Designing a minibinder for a sugar ABC transporter

The target is a sugar ABC transporter from a Betaproteobacteria bacterium, possibly just one domain of it.

Target sequence: MLYVVEMDFGGTSRQAEWDAWYLEHLHVLLSLPGFHTAQRFVCLTPWRAPWLAIYTVDSPAVFESVPYRARGGRDSTGEWKPLMRNWDRNVFDGLERAPAVGTEQALLLTDAEPASIGELDVDFCWLEAVGLDRTVTRRGLAVVDAMLGRRLALTPMSPVRAYRPLMAQLDSSAPGSRDSGLQA

Starting binder: DEEDEDEDDEDEDDEDEEDDDEEVLRDFREDIRLSAKNFLKYFAIIASEGGDSEEGEELFEILFRRFLANLQVLFKRAINRMKRRRRRR

Backbone model:
């Protein structure tokens, strides 16, 4: 299942500091039971919540664990909390694993109904919200070539958002992976 | 069940609680404003480049259909946020 987090960041003068904090936060989450991958993205066009993180998780139950509540919730954002706005946190079913998006690719998301985007001829994987905020019922997800993603997002009043990766996908491979940089 | 109750006037905690209804309505208003501004921008472009032509009329129809789809997404999101974090299943 995919844990998908969208937000805006109001502290542009502290962007590099926030990005460094966020990278550590990804490693903290990947050290927890049931978290397997993490990757951050930024929307290529203006959007109310342009910063995106996608994780692979076992199920919504990972958020009820004691380790998660201690280190991984919204309260773990500390001083950053007032600057992080328009939060959407959703768990989606429909994929076992988040796709790894390369630097020459783009991630597409859409919350529009399938009938209203059929003309785009994009092979979306349709995900269903099963946990957390449930701000949307269904979400379309696709990985496309970066130029196609940019073109689709720049279409007037586009029904899709395109994102570029900010980093390579982190992969804990299994619980207790040493490559996560957290806990030995 | 469509039960959505405002919490007390006073914010009790800063935990992972459901969104404040006033915040949801403020965000919805801003989202609508930005969507409408973007629509009018492209409407003006089409109008300036021959909006009275058959091609221009087709572009207006496409633009309007997309604007309605966007409004539907914004509306559904706002409603879902007001309903608290209820199970969908």
């Amino acid at each position: 299942m995919l844990y998908v987090v969208e937000m805006d960041f109001g502290g542009t003068s502290r962007q590099a500091e926030w990005d460094a904090w966020y990278l550590e936060h990804l490693h903290v989450l990947l050290s927890l039971p049931g978290f397997h991958t993490a990757q951050r993205f930024v929307c290529l066009t203006p959007w109310r919540a342009p910063w995106l993180a996608i994780y692979t998780v076992d199920s919504p139950a990972v958020f009820e664990s004691v380790p998660y509540r201690a280190r991984g919730g919204r309260d773990s954002t500390g001083e950053w909390k007032p600057l992080m706005r328009n939060w959407d946190r959703n768990v989606f079913d429909g994929l076992e694993r988040a796709p790894a998006v390369g630097t020459e690719q783009a991630l597409l998301l859409t919350d529009a109904e399938p009938a209203s985007i059929g003309e785009l001829d994009v092979d979306f994987c349709w995900l269903e919200a099963v946990g957390l905020d449930r701000t949307v019922t269904r979400r379309g997800l696709a990985v496309v070539d970066a130029m196609l993603g940019r073109r689709l997002a720049l279409t007037p009043m586009s029904p899709v958002r395109a994102y570029r990766p900010l980093m390579a996908q982190l992969d804990s491979s299994a619980p207790g992976s040493r490559d996560s940089g957290l806990q030995a | 069940d469509e039960e959505d109750e405002d919490e007390d006037d006073e914010d009790e905690d800063d935990e992972d609680e459901e969104d404040d209804d006033e915040e949801v309505l403020r965000d919805f208003r801003e989202d609508i404003r930005l969507s409408a501004k973007n629509f009018l921008k492209y409407f003006a472009i089409i109008a300036s480049e021959g909006g009275d032509s058959e091609e221009g009329e087709e572009l207006f129809e496409i633009l309007f259909r997309r604007f309605l789809a966007n409004l539907q997404v914004l509306f559904k999101r706002a409603i879902n946020r007001m309903k608290r974090r209820r199970r969908r299943r």

All structures and effects described here come from computer predictions of the binding interface, not from measurements.

In the first trial, would the binder mutations E10->A and E30->K tighten or loosen the grip on the target? Loosen it greatly, the model predicts. Neither E10, in a loop, nor E30, in helix 2, holds a steady contact, yet the variant cannot be placed reliably on the target. The contacts do not explain this, and the starting design stays.

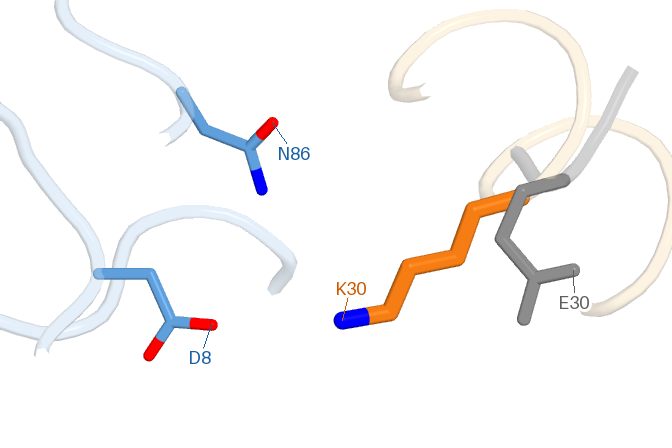
E30->K near target D8 and N86, with the old side chain gray, the new one orange and target residues blue. These views use one predicted model apiece and draw its polar contacts as dashes; some don't hold up in repeat predictions, and the text doesn't count them.

Would D27->R with N38->L be a step backward for this binder? Yes, predicted binding worsens sharply. Both sit in helix 2, where D27 has no lasting partner and N38 rests against target M157. The variant has no dependable binding position, so neither mutation can be singled out, and both are dropped.

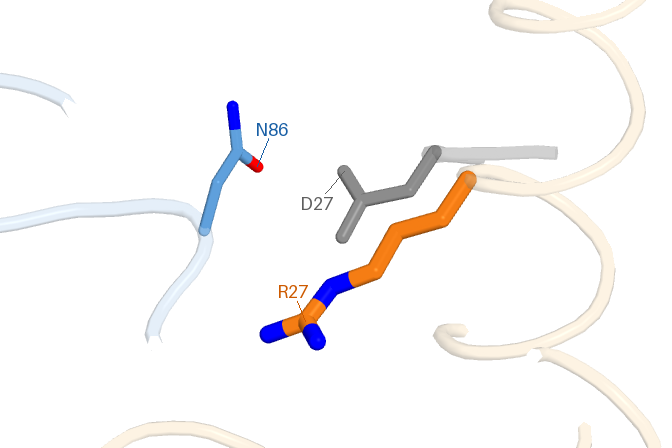
D27->R near target N86.

Is binding increased, decreased or unchanged by D31->A, Q72->E and R86->A? Decreased, and heavily so in the prediction. Binder D31 lies against target R48, Q72 grazes target E113, and R86 is free. Removing an acid beside an arginine and adding one beside a glutamate could both hurt, but the modelled complex is too uncertain to tell. The starting design remains.

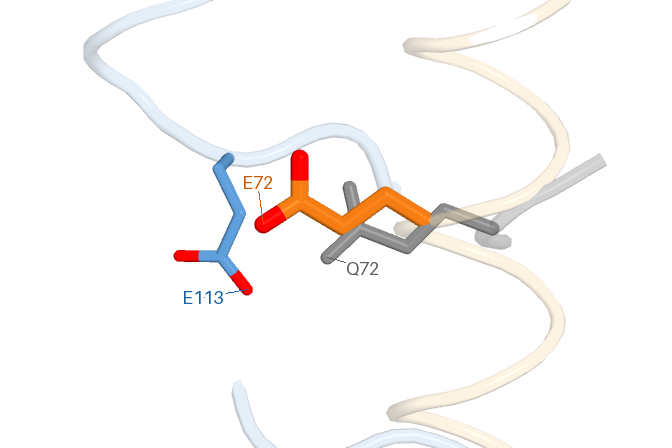
Q72->E near target E113.

In which direction do R33->E and R87->E shift affinity? Upward; predicted affinity rises. Position 33 in helix 2 stays clear of the target. Near the end of helix 3, R87 only brushes target R134, whereas E87 forms a salt bridge with it. Replacing a like charge with an opposite one plausibly drives the gain, although the binder also shifts and its N38 loses its hold on target M157. This becomes the best design so far.

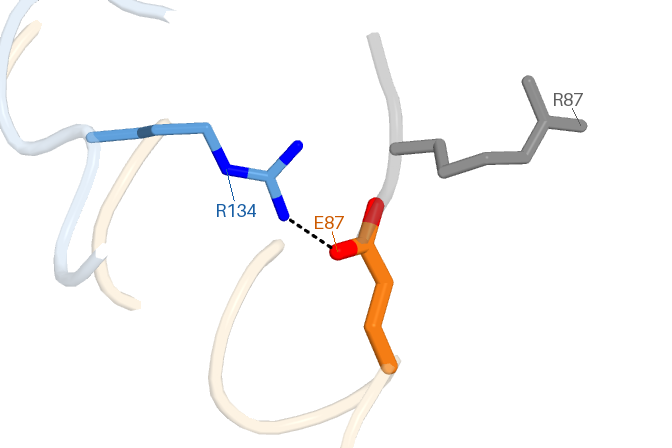
R87->E beside target R134.

Would adding D8->S, D27->R and E30->K tighten or loosen the grip? Loosen it, by a wide computed margin. Loop residue D8 and the helix 2 acids have no steady target partners to lose, yet the variant finds no convincing placement. The contacts offer no reason, and the mutations are discarded.

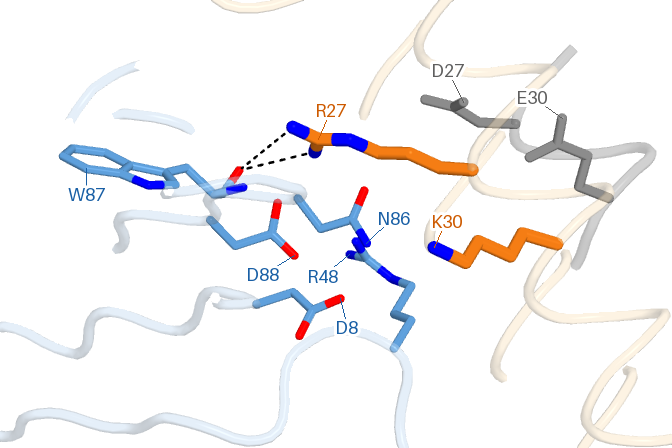
D27->R and E30->K with target D8, R48, N86, W87 and D88.

Would D6->N with E10->A be a step backward? No, in the model it is more like standing still. Both remove negative charge from the binder's acidic opening loop, which makes no lasting contact at these positions before or after. The best design so far is unchanged.

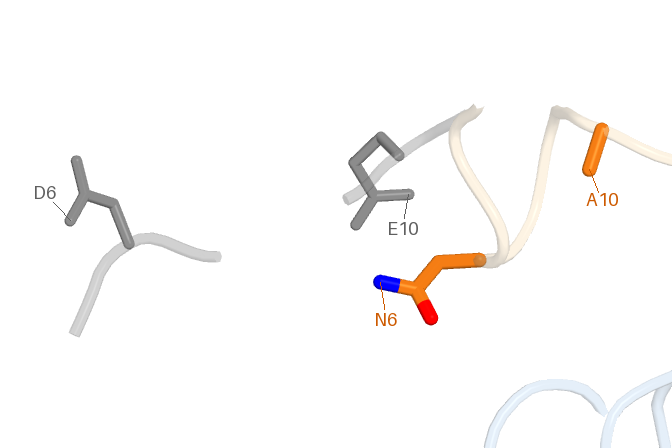
D6->N and E10->A, with no target residue close enough to draw.

How would you classify binding after N70->Q, Q72->F and R77->G, all in helix 3? Greatly decreased, by prediction. Q70 trades a faint touch on target M157 for a hydrogen bond to the S158 backbone, while F72 loses the slight contact with target E113. G77 gives up a salt bridge to target D88, though it also escapes the like charge of R48. The binder moves, its R81 takes up D88, and its K76 loses the bridge to E113. Glycine may also destabilize the helix, but the causes cannot be separated. None of these is kept.

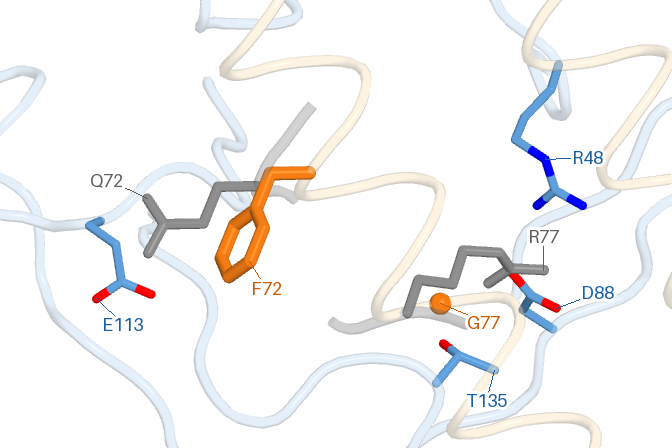
R77->G and Q72->F with target R48, D88, E113 and T135.

Which way do D9->V and R77->Q move affinity? Downward; modelled affinity drops steeply. Loop position 9 touches nothing steadily in either form. Neutral Q77 cannot keep the salt bridge to target D88 and merely skims W47, R48 and D88. As the binder shifts, its Y42 leaves target M157 and its E87 leaves R134. These combined losses may explain the drop, and the pair is set aside.

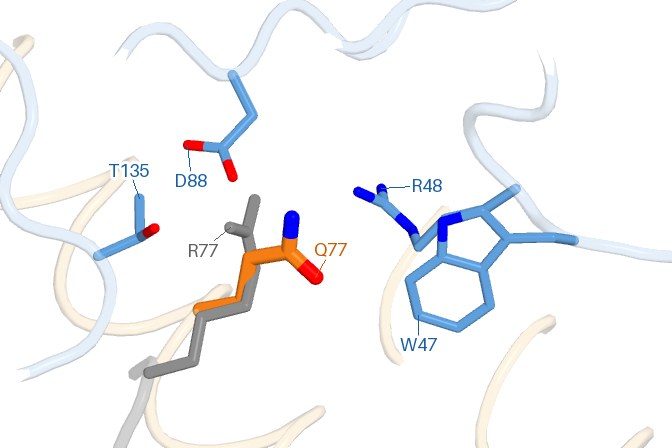
R77->Q with target W47, R48, D88 and T135.

Would D6->N, E10->A and E30->K tighten or loosen the grip? Neither, the prediction suggests. All remain without steady contacts, although binder R77 now rests against target R48. E10->A and E30->K were very costly in the starting design, so their effect seems to depend on the surrounding sequence. The best design so far stands.

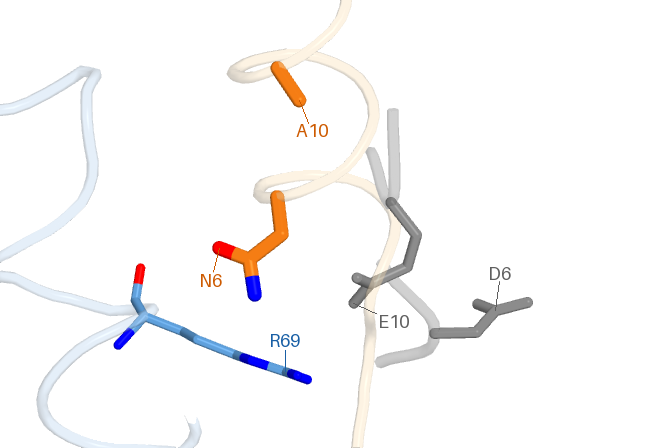
D6->N and E10->A, with target R69.

Would N70->V with N80->Q set the binder back? Yes, computed binding becomes much worse. In helix 3, N70 only grazes target M157, but N80 sits against T135 and hydrogen-bonds to its backbone. A longer glutamine might spoil that geometry, and valine is a poor helix former. With no trustworthy placement for the variant, both ideas remain guesses, and it is dropped.

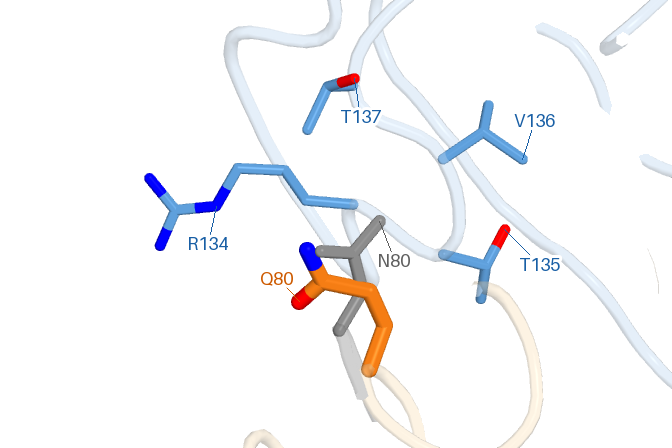
N80->Q with target R134, T135, V136 and T137.

Do R66->E and V73->I leave binding increased, decreased or unchanged? Markedly decreased in the model, which cannot settle on a bound position. In helix 3, R66 hydrogen-bonds to the backbone of target P156 and lies along M157, while V73 fits against D111 and A112. Glutamate cannot donate that hydrogen bond, and isoleucine may crowd its site. Either could be responsible, and neither is kept.

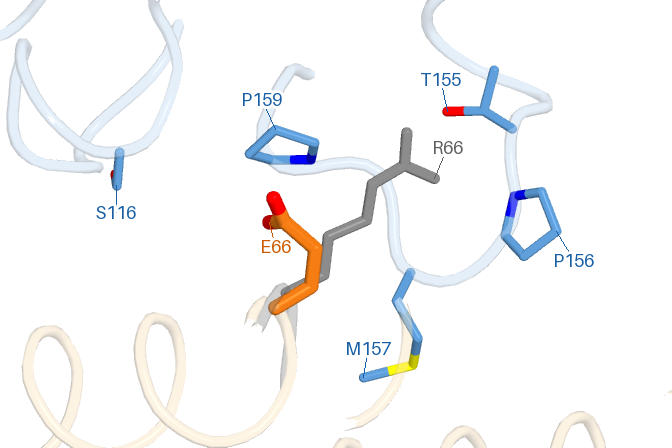
R66->E with target S116, T155, P156, M157 and P159.

Where do L63->F and F67->A take affinity? Downward; predicted affinity falls. Both original helix 3 residues press on target M157. Afterward, F63 lies against P156 instead and little A67 hardly reaches M157. Binder N70 gains a hydrogen bond to the M157 backbone as the complex shifts, but this apparently cannot replace the hydrophobic cover. The best design so far stays.

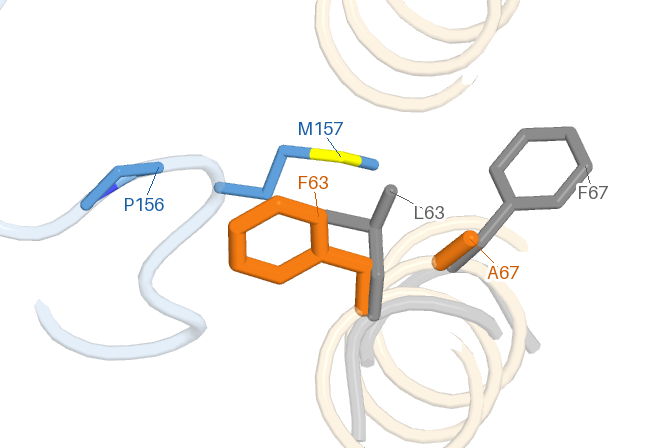
L63->F and F67->A with target P156 and M157.

Would L34->F and A69->I tighten or loosen the grip? Tighten it, according to the prediction. In helix 2, L34 has no steady contact, but F34 reaches target P46 and W47, whose rings suit an aromatic neighbor. In helix 3, A69 just brushes target S116, while I69 nestles against S116 and P159. The binder shifts, bringing its D31 against target R48 and letting its N70 hydrogen-bond to the M157 backbone. Larger nonpolar side chains probably fill empty space, and both are carried forward.

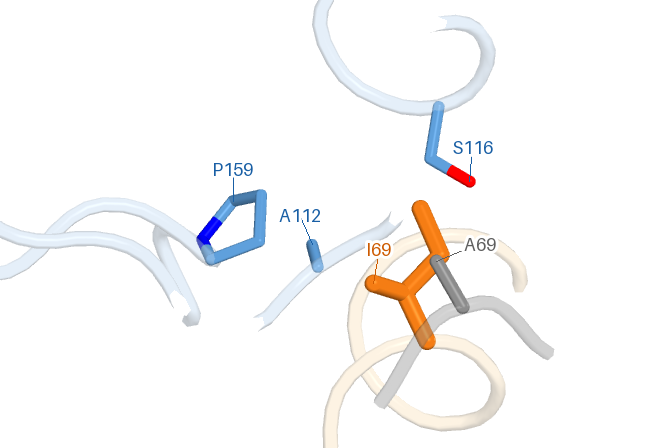
A69->I with target A112, S116 and P159.

Would F34->Y with R77->Q be a step backward? Yes, modelled binding worsens. Y34 loses target W47 and scarcely meets P46, perhaps because its hydroxyl fits poorly there. Q77 exchanges the salt bridge to target D88 for a hydrogen bond to D111 and contact with V136. In the shifted complex, binder R65 and R81 bridge to target E119 and D88 respectively, but binder N70 loses its hydrogen bond. The pair is not kept.

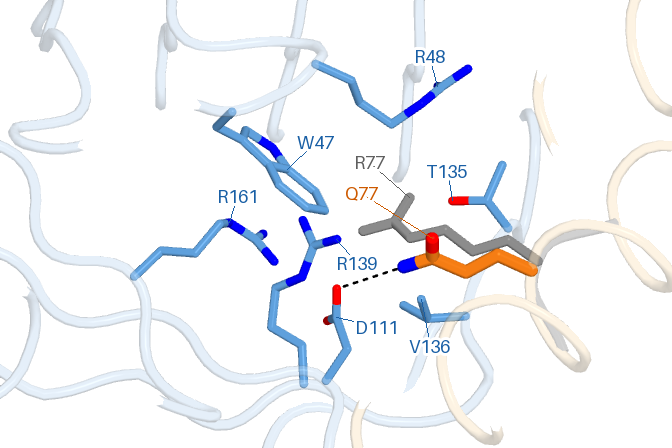
R77->Q with target W47, R48, D111, T135, V136, R139 and R161.

How would you class the effect of D16->E and I69->S on binding? Decreased, as computed. Position 16 in helix 1 stays off the target. Small, polar S69 only skims target A112 and S116, losing the snug fit against S116 and P159, and binder N70's hydrogen bond goes as the binder moves. This suggests that nonpolar bulk matters at position 69, and isoleucine stays.

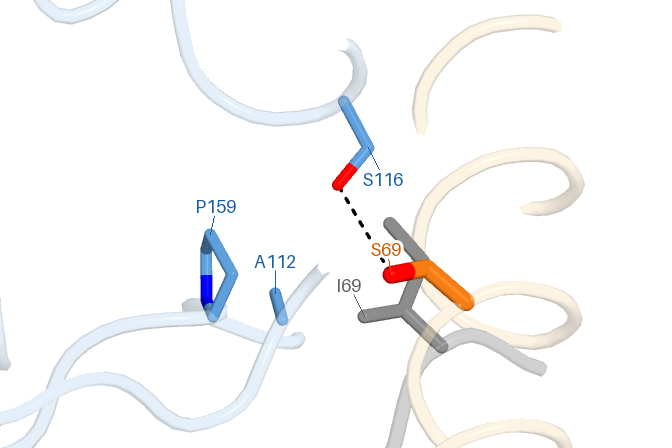
I69->S with target A112, S116 and P159.

In which direction do D27->R, E30->K and N38->L shift affinity? Upward; affinity is expected to rise. D27 barely meets target N86, but R27 lies against it, hydrogen-bonds to the N86 and W87 backbone, and forms a salt bridge with D88. K30 gains contact with target R48, and L38 turns faint touches on P46 and M157 into close packing. The binder shifts, setting its L74 and R77 against target W47. Each mutation appeared in earlier losing combinations, so the gain may need all of them together, or the support of F34 and I69. This is now the best design so far.

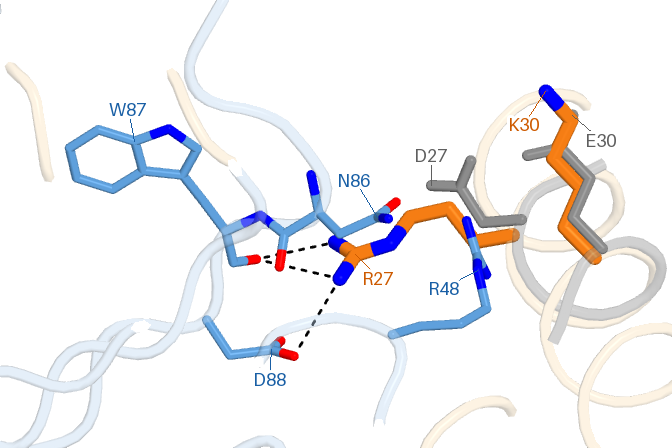
D27->R and E30->K with target R48, N86, W87 and D88.

Would D8->S, E10->A and R77->Q tighten or loosen the grip? Neither, going by the model. The loop positions remain free. By now binder R77 forms salt bridges with target E6, D88 and D111 and packs against W47, T135 and V136, but also sits near the positive R139 and R161. Q77 keeps V136 and hydrogen-bonds to D111, so relief from repulsion may offset the lost bridges. Nothing is adopted.

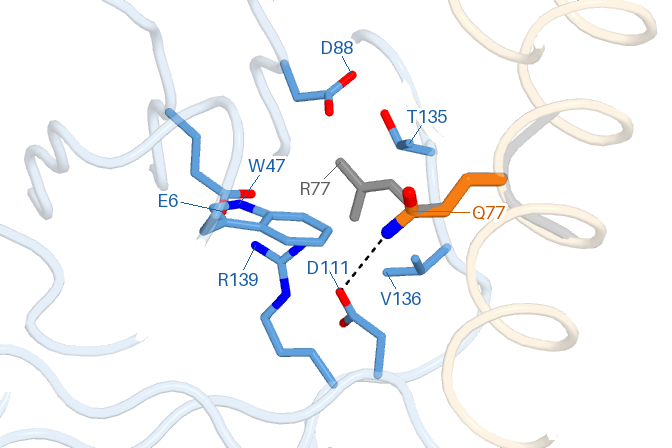
R77->Q with target E6, W47, D88, D111, T135, V136 and R139.

Would D11->F with R77->Q be a step backward? No, predicted binding roughly stands still. Loop position 11 finds no partner, and Q77 again trades its salt bridges for a hydrogen bond to target D111. Binder R66 slips off target P159 as the complex shifts. Glutamine at 77 accompanied losses earlier, so this better-anchored design may simply depend less on the arginine. The best design so far stays.

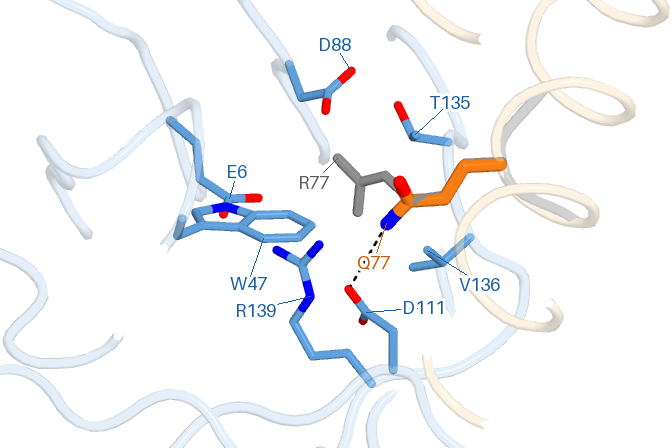
R77->Q with target E6, W47, D88, D111, T135, V136 and R139.

The overall best design carries D27->R, E30->K, R33->E, L34->F, N38->L, A69->I and R87->E. It is predicted to bind far better than the start, with a confidently modelled interface.

Final binder: DEEDEDEDDEDEDDEDEEDDDEEVLRRFRKDIEFSAKLFLKYFAIIASEGGDSEEGEELFEILFRRFLINLQVLFKRAINRMKRRRERR

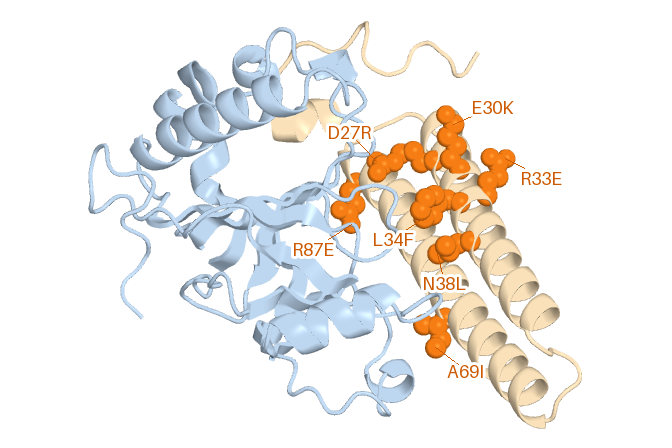
The whole final complex, with the target pale blue, the binder pale orange and the changed side chains as orange spheres.

What does this target want from a binder? The predictions favor hydrophobic cover around target P156 and M157, supplied by binder L38, F39, Y42, L63 and F67. They also favor phenylalanine at binder position 34 against target P46 and W47, and a bulky nonpolar residue at 69 against target S116.

Around that core, the predictions favor matched charges: binder R27 and R81 with target D88, binder D31 with R48, binder K76 with E113, and binder E87 with R134. Binder R66 and N80 add hydrogen bonds to the target backbone. Position 77 faces mixed charges and accepts arginine or, in the final design, glutamine.

The predictions argue against shrinking positions 67 or 69, or placing tyrosine at 34, glutamate at 66 or glycine at 77, though each was tried only alongside other mutations. Changes in the binder's acidic opening stretch bring no computed gain.